Mutations in a nanobody directed at a cupin domain-containing protein

The target is a cupin domain-containing protein from Eubacteriales: MNKVEVNKSLAYNAPGHFDMRAIRLHGADNGCNAFSLGMSHFLPGGGTEYVEPPVELVYFILEGEMTIMDKNGEEITVLKKHESMHFAAGEGKQILNKQNYPATMLVIASPLPKQ

The starting binder is a nanobody, numbered sequentially rather than by an antibody scheme: QVQLVESGGGLVQAGGSLRLSCAASGSDSSIYKTGWYRQAPGKQRELVAAIFSNGSTYYGDFVKGRFTISRGNAKNTVYLQMNSLSVEDTAVYYCAALIKRSSGYYYKYWGQGTQVTVSS

Computed backbone of the complex, before any changes:
């Protein structure tokens, strides 16, 4: 069993993401082999490009809000604090923090993202 | 195609001021966010300031009130007023715009950058 202290973790910028920082909490490097858990912090106007990730995802909002656009560019929902959303592998979306305050989100991915 | 052109960079002594300009052209949709970013040698690009279509603004913590982002009368030009400059502000400054295209997606477009050099 492995504990992660977030204040001792290094943040990184993910490709295809803008105005955000991510922290890997659990994954292959600490013995979590079936899935990964990350925490993403989105500045105002931060988000991702449109993507179709080959992995199953769950987003869980800790703070702020994140807007979800579908494969047709339509805003399909806004995830608010403590709300979550599941995405099947290959489902396309774009996500964006449309608020003028930061958002923080947990990201669960399975299977582990390929390098 | 969207084009962003920065201007106003140059050499300035510490304590001085510069005003950067970013002109956008070729957009088929409204600009949602315009931001100023900077990248010093050997460092990652970082957000300096942003202005949103509704007029709200955001500043990186290191700005500490020294810089002001604003939109021009034509609204396709965005300015960064930089006051109280120090050598740590030396970097290439980039303008970037987040634009909602007719597809419904948001796309980010970058300018080519303008050098700011602060001498002691």
């Amino acid at each position: 069993m492995n504990k992660v202290e977030v204040n001792k973790s290094l943040a990184y910028n993910a490709p295809g993401h803008f105005d955000m920082r991510a922290i890997r909490l659990h994954g292959a490097d600490n013995g979590c082999n079936a899935f990964s858990l990350g925490m993403s912090h989105f500045l105002p106007g931060g988000g991702t490009e449109y993507v179709e990730p080959p992995v199953e995802l769950v987003y869980f909002i800790l703070e702020g809000e994140m807007t979800i656009m579908d494969k047709n560019g339509e805003e399909i929902t806004v995830l608010k604090k403590h709300e979550s959303m599941h995405f099947a592998a290959g489902e396309g979306k774009q996500i964006l923090n449309k608020q003028n305050y930061p958002a923080t989100m947990l990201v669960i991915a399975s299977p582990l993202p390929k390098q | 195609q969207v084009q962003l052109v920065e201007s106003g960079g140059g050499l300035v002594q510490a304590g001085g001021s510069l005003r950067l300009s970013c002109a956008a052209s070729g957009s088929d949709s409204s600009i949602y966010k315009t931001g100023w970013y900077r990248q010093a040698p050997g460092k990652q690009r970082e957000l300096v300031a942003a202005i949103f279509s509704n007029g709200s603004t955001y500043y990186g913590d290191f700005v500490k009130g020294r810089f002001t982002i604003s939109r021009g009368n034509a609204k396709n030009t965005v300015y960064l007023q930089m006051n109280s400059l120090s050598v740590e502000d030396t970097a290439v400054y980039y303008c970037a715009a987040l634009i909602k295209r007719s597809s419904g997606y948001y796309y980010k477009y970058w300018g080519q950058g303008t050098q700011v050099t602060v001498s002691s």

All structures and outcomes described here come from computation, and none has been measured.

Round 1. Y105L, in the binder's CDR3, is predicted to be helpful. The tyrosine rests against target Y50 and G73 and hydrogen-bonds to the backbone of D70 and K71. Leucine gives up those bonds but touches target Y50, K71, G73 and Q94, while binder Y106 also settles against Q94. A snug fit appears to matter more here than the hydroxyl does. This design becomes the reference.

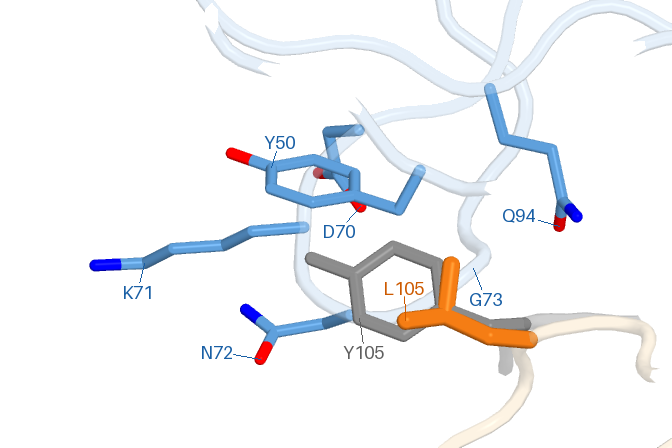
Y105L is shown with the old side chain in gray, the new one in orange, and target Y50, D70, K71, N72, G73 and Q94 in blue. Throughout, dashed lines are the polar contacts of just the one model drawn; only those that persist from model to model count as bonds in the text.

Round 2. The F52Y/S56W/Y106F variant is predicted to bind more weakly than the reference. In CDR2, Y52 gains a hydrogen bond to the backbone of target P44 but loses G45, and W56 reaches target N100. Binder F106 retains the tyrosine's contacts with target M69, Q94 and L96. These contacts do not clearly explain the decline, and the mutations are dropped.

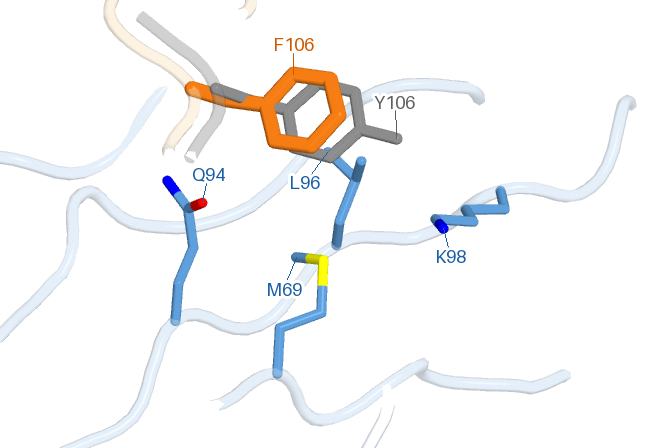
Y106F is shown beside target M69, Q94, L96 and K98.

Round 3. With S29L/K33R in CDR1, the design is less likely to bind, by the model. Neither residue at binder position 29 holds a lasting contact. R33 preserves the lysine's salt bridge to target D19 and hydrogen bond to the P44 backbone, but loses the bond to G45. Meanwhile, binder Y32 and L98 gain packing against target K98 and L96, respectively. This mixed picture points to no clear cause, and the reference stands.

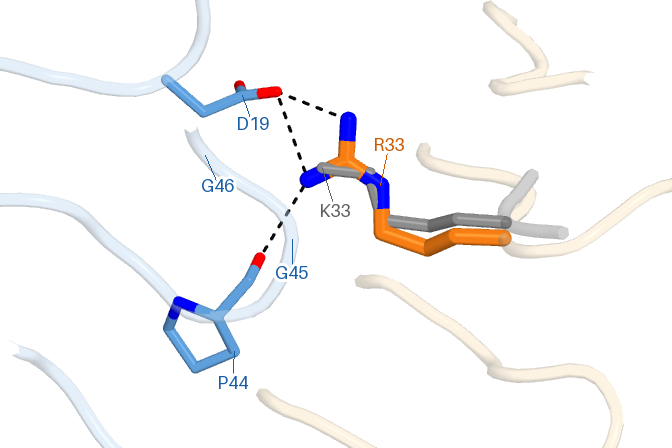
K33R is shown with target D19, P44, G45 and G46.

Round 4. R101L/L105Y/Y106F is predicted to be very harmful. The nanobody can no longer be placed reliably, so its new contacts are unknown. Binder R101 has no stable partner in the reference, whereas L105 and Y106 both lie against target Q94. Undoing the earlier gain at 105 while altering its neighbour may unsettle CDR3, although the individual effects cannot be separated. None of the mutations is kept.

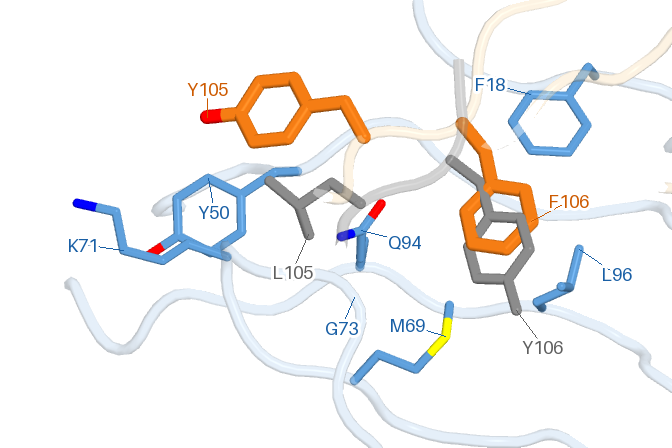
L105Y and Y106F appear among target residues including Y50, M69, Q94 and L96.

Round 5. Much worse binding is predicted for F52Y/L98E, which is set aside. No dependable complex emerges. In the reference, binder F52 covers target P44 and G45, and binder L98 meets target F18. Glutamate would put a negative charge beside that nonpolar ring and near the acidic target D19, a plausible penalty, though F52Y may contribute too.

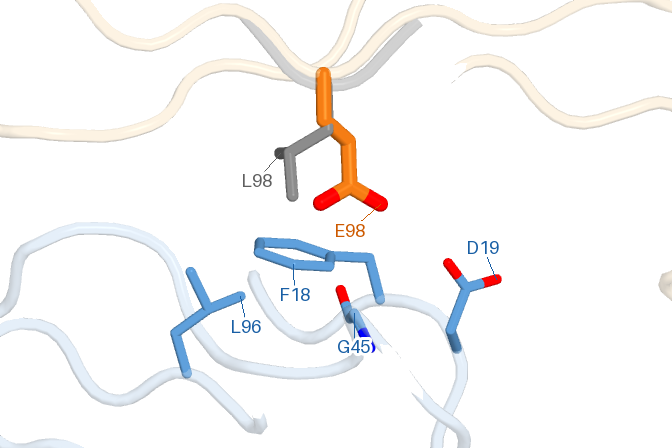
L98E is laid onto the earlier design's pose, with target F18, D19, G45 and L96.

Round 6. S102R is predicted to be harmless, but of no benefit. Neither serine nor arginine at this CDR3 position engages the target consistently, which probably explains why a large change in size and charge matters so little. The reference keeps its serine.

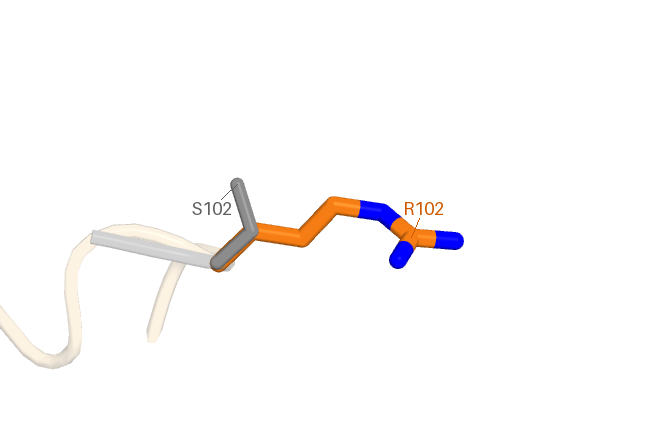
S102R is shown with no target residue near enough to draw.

Round 7. By the model, G104Y/Y106M makes binding far less likely. The variant has no trustworthy placement and is discarded. In the reference, binder G104 only brushes target N72 and G73, while Y106 lies across target M69, Q94 and L96. A bulky replacement for glycine could restrict the loop, and flexible methionine may be a poor substitute for a flat ring.

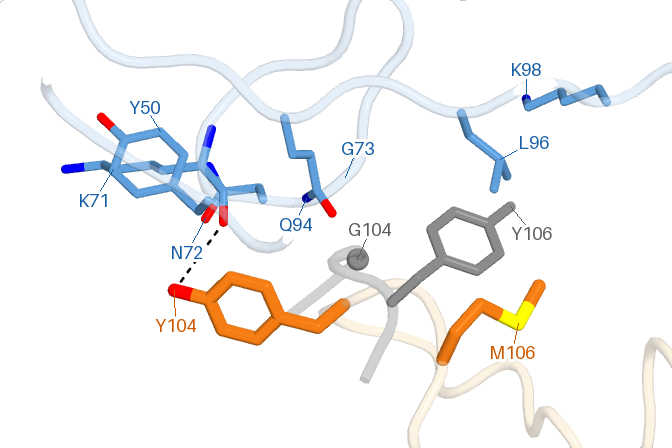
G104Y and Y106M appear with target residues including N72, G73, Q94 and L96.

Round 8. The S56N variant is predicted to bind about as well as the reference. Serine makes no persistent contact, and the longer asparagine merely grazes target N100. So light a touch apparently adds little, and the mutation is not carried forward.

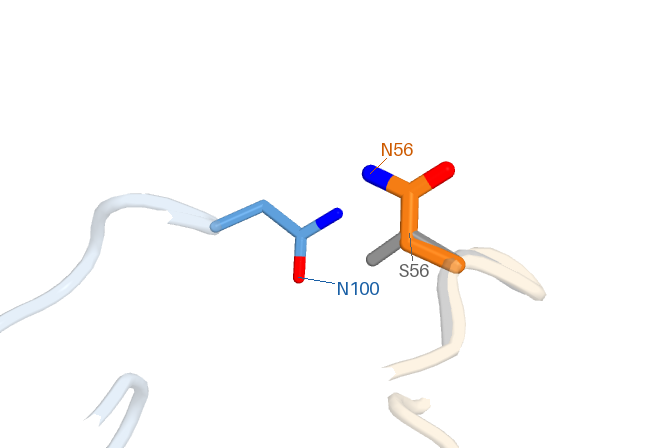
S56N is shown next to target N100.

Round 9. F52R/L105I/Y106Q is predicted to weaken binding greatly. The position of the nanobody becomes uncertain. All the replaced residues provide packing in the reference: F52 against target P44 and G45, L105 around target Y50, and Y106 over target M69 and L96. Exchanging rings for flexible polar chains, while moving the branch point at 105, probably spoils that fit. The reference is unchanged.

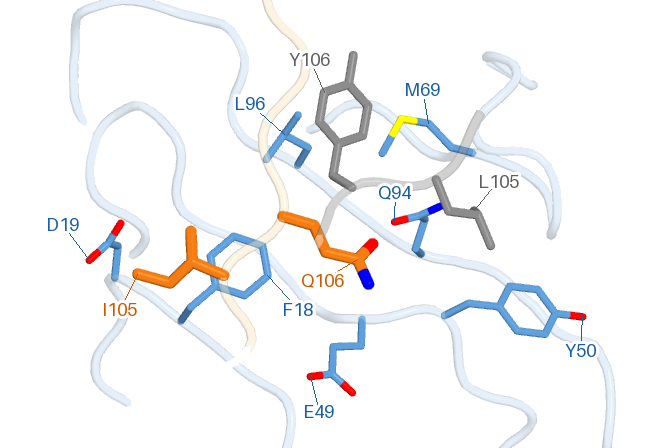
L105I and Y106Q are drawn with target residues including Y50, M69, Q94 and L96.

Round 10. The design carrying L98V/G104N is predicted to bind much worse. Binder V98 still meets target F18, N104 makes firmer contact with target G73, and binder Y107 picks up target E49, so the contacts do not account for the loss. A shorter side chain at 98 or reduced backbone freedom at 104 might be responsible. Both mutations are left behind.

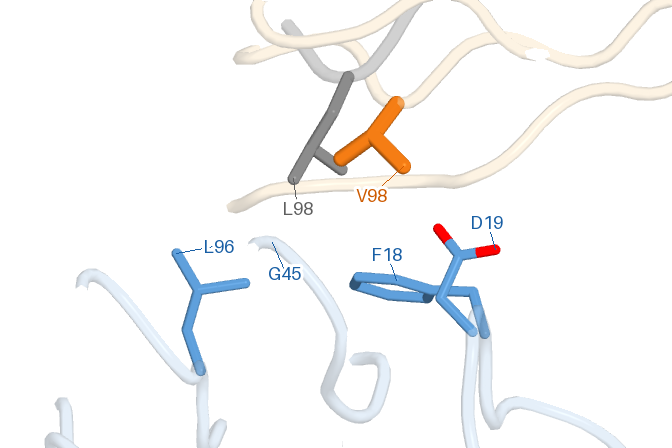
L98V is shown with target F18, D19, G45 and L96.

Round 11. F52L/S56N/Y58G is predicted to be strongly harmful and is not retained. No convincing bound arrangement is found. In the reference, the rings of binder F52 and Y58 together cover target L43, P44 and G45. Since S56N alone is neutral, removing one or both rings is the likelier cause.

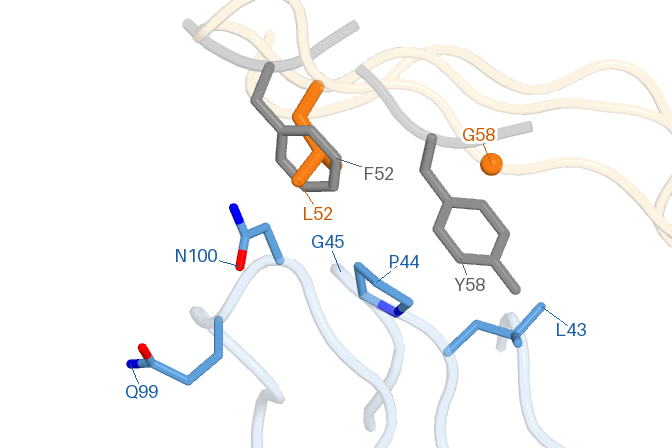
F52L and Y58G appear beside target L43, P44, G45, Q99 and N100.

Round 12. With L105D, the nanobody is predicted to bind far more weakly. Where leucine fits against target Y50, K71, G73 and Q94, aspartate only skims G73 and Q94, and the binder shifts on the target. This single mutation suggests that the site needs nonpolar packing, which a short, strongly hydrated carboxylate cannot supply. Leucine stays.

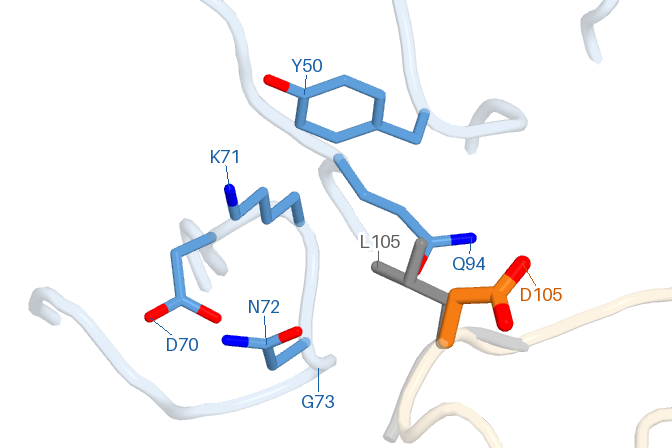
L105D is shown with target Y50, D70, K71, N72, G73 and Q94.

Round 13. With Y32F/K33R, the nanobody is predicted to bind more tightly. F32 leans on target K98, which the tyrosine scarcely reaches. R33 maintains the salt bridge to target D19 and the bond to the P44 backbone, though not that to G45. Binder F52 and S56 now also contact target N100, and the T57 backbone hydrogen-bonds to it. Because K33R is also part of the weaker variant of round 3, the gain may come from F32 or from the pairing. Both mutations enter the reference.

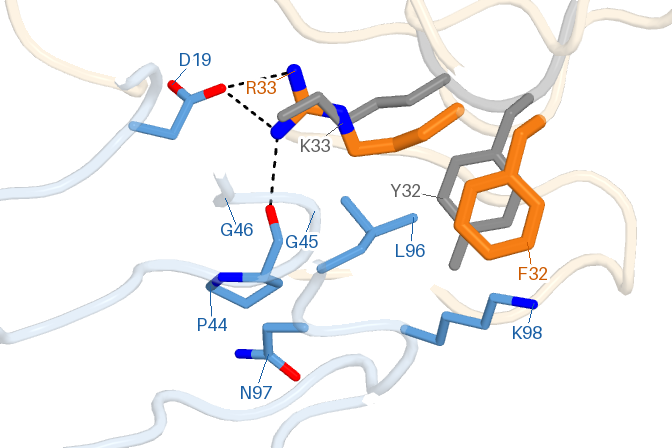
Y32F and K33R are drawn with target residues including D19, P44, G45 and K98.

Round 14. Y58L/L105F/Y106R leaves the design much less likely to bind, by the model. Its contacts cannot be assigned with confidence. In the reference, binder Y58 sits on target P44, L105 meets target Y50 and Q94, and Y106 now both touches and hydrogen-bonds to target K98. Arginine could be repelled by that lysine, and the other mutations reshape existing packing. The variant is rejected.

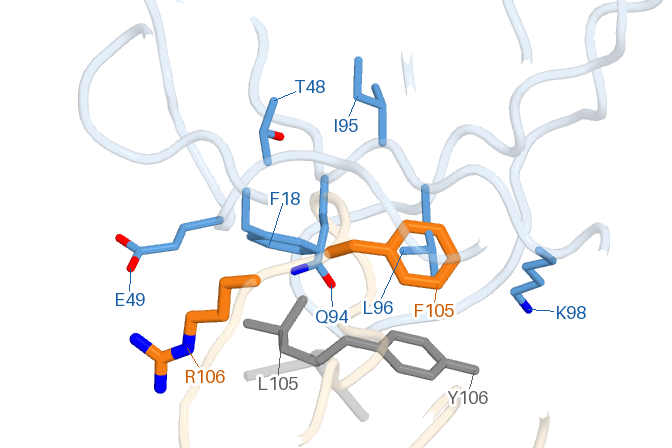
L105F and Y106R are laid onto the earlier design's pose, near target residues including F18, Q94, L96 and K98.

Round 15. A large loss of binding is predicted for F32Y/Y106L, and the reference stands. The variant finds no well-defined position on the target. It restores the tyrosine that earlier made only marginal contact at binder position 32, and it removes the ring spanning target M69, Q94, L96 and K98. Leucine may be too small for that surface, but its effect is not isolated.

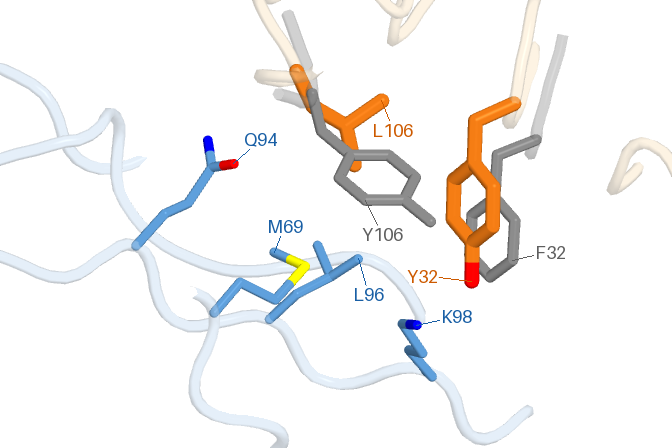
F32Y and Y106L are shown with target M69, Q94, L96 and K98.

Round 16. The S29L/N54D/S103N variant is predicted to bind better. Binder positions 29 and 54 lack stable contacts before and after, and N103 adds only a glancing touch of target K71 to those with N72 and G73. Elsewhere, framework Q44 of the binder gains a hydrogen bond to target R21. The local contacts explain little, so the benefit may be indirect, through loop shape or orientation. All three mutations join the reference.

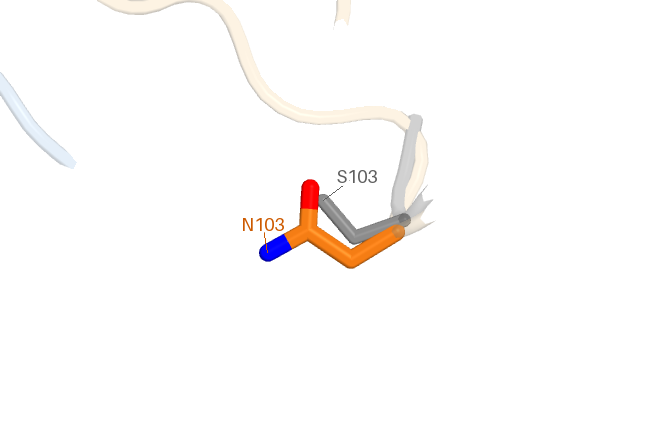
S103N is shown with no target residue close enough to include.

Round 17. F32E/F52Q/G104T is predicted to do substantial harm. Binder E32 loses contact with target K98, despite their opposite charges. Q52 hydrogen-bonds to target N100 but surrenders the ring's packing over P44, G45, Q99 and N100, while binder T104 remains peripheral. R33 gains contact with target P44 but loses its salt bridge to D19, and binder Y106 loses packing with target Q94. The new contacts seem a poor exchange, and the mutations are dropped.

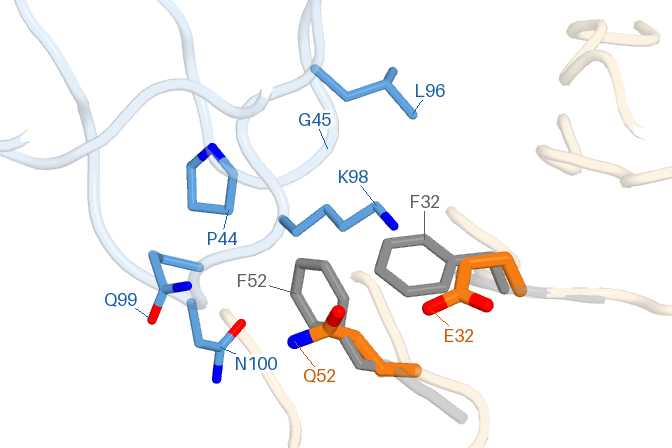
F32E and F52Q appear with target P44, G45, L96, K98, Q99 and N100.

Round 18. For F52M/T57I, the prediction is much weaker binding. Methionine only brushes target G45, K98 and Q99, in place of phenylalanine's broad contact, and I57 loses the backbone hydrogen bond to target N100. Added packing between binder R33 and target P44 apparently cannot make up for a loosened CDR2. Neither mutation is adopted.

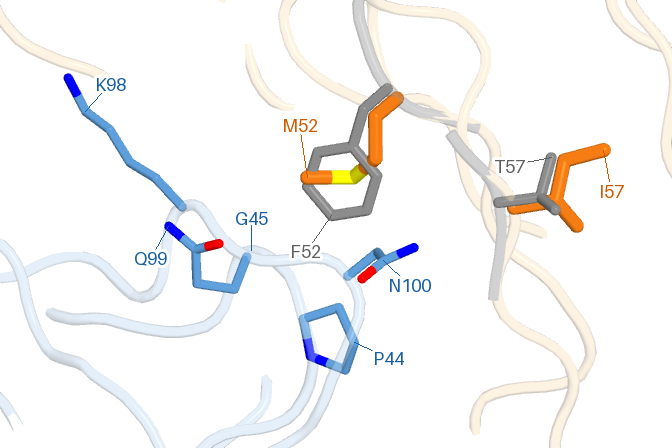
F52M and T57I are shown with target P44, G45, K98, Q99 and N100.

The best design is the reference from round 16, carrying S29L/Y32F/K33R/N54D/S103N/Y105L. It is predicted to bind far better than the starting nanobody, with a confidently modelled interface.

Its sequence is: QVQLVESGGGLVQAGGSLRLSCAASGSDLSIFRTGWYRQAPGKQRELVAAIFSDGSTYYGDFVKGRFTISRGNAKNTVYLQMNSLSVEDTAVYYCAALIKRSNGLYYKYWGQGTQVTVSS

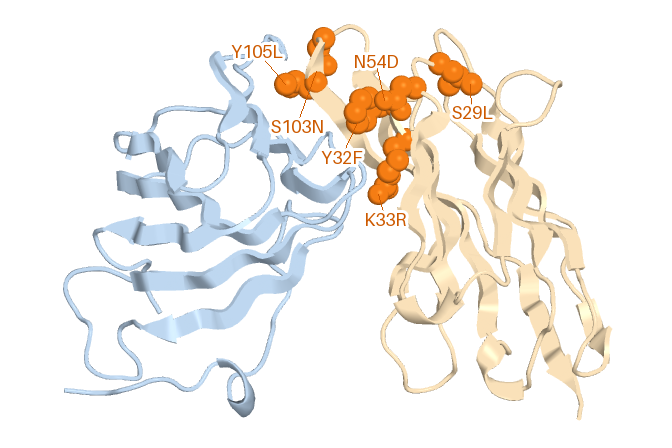
The whole final complex is shown with the target in pale blue, the binder in pale orange, and side chains that differ from the start as orange spheres.

Against this target, the predictions favor aromatic and nonpolar packing around a polar anchor. That anchor is target D19, which forms salt bridges with binder R33 and K108 and a hydrogen bond with Y37. Arginine at 33 is favored in company with F32, whose ring lies against target K98. In CDR2, the preferred residues are F52, over target P44, G45, Q99 and N100, and Y58, against target P44 and P102, with binder S56 and the T57 backbone engaging N100. The framework adds Q44 and L47, which meet target R21 and L43, respectively.

In CDR3, the predictions favor leucine at 98 for target F18 and L96, leucine at 105 for target Y50 and Q94, and tyrosine at 106 for target M69, Q94, L96 and K98. The evidence is cleanest at 105, where single mutations place leucine above tyrosine and far above aspartate. Every variant that replaces binder F52, Y58, L98, G104 or Y106 fares worse, although always with other mutations present. The predictions therefore argue against removing those rings, enlarging the glycine or putting charge into the packing sites, and they suggest that an extra hydrogen bond does not repay the loss of a well-fitted nonpolar contact.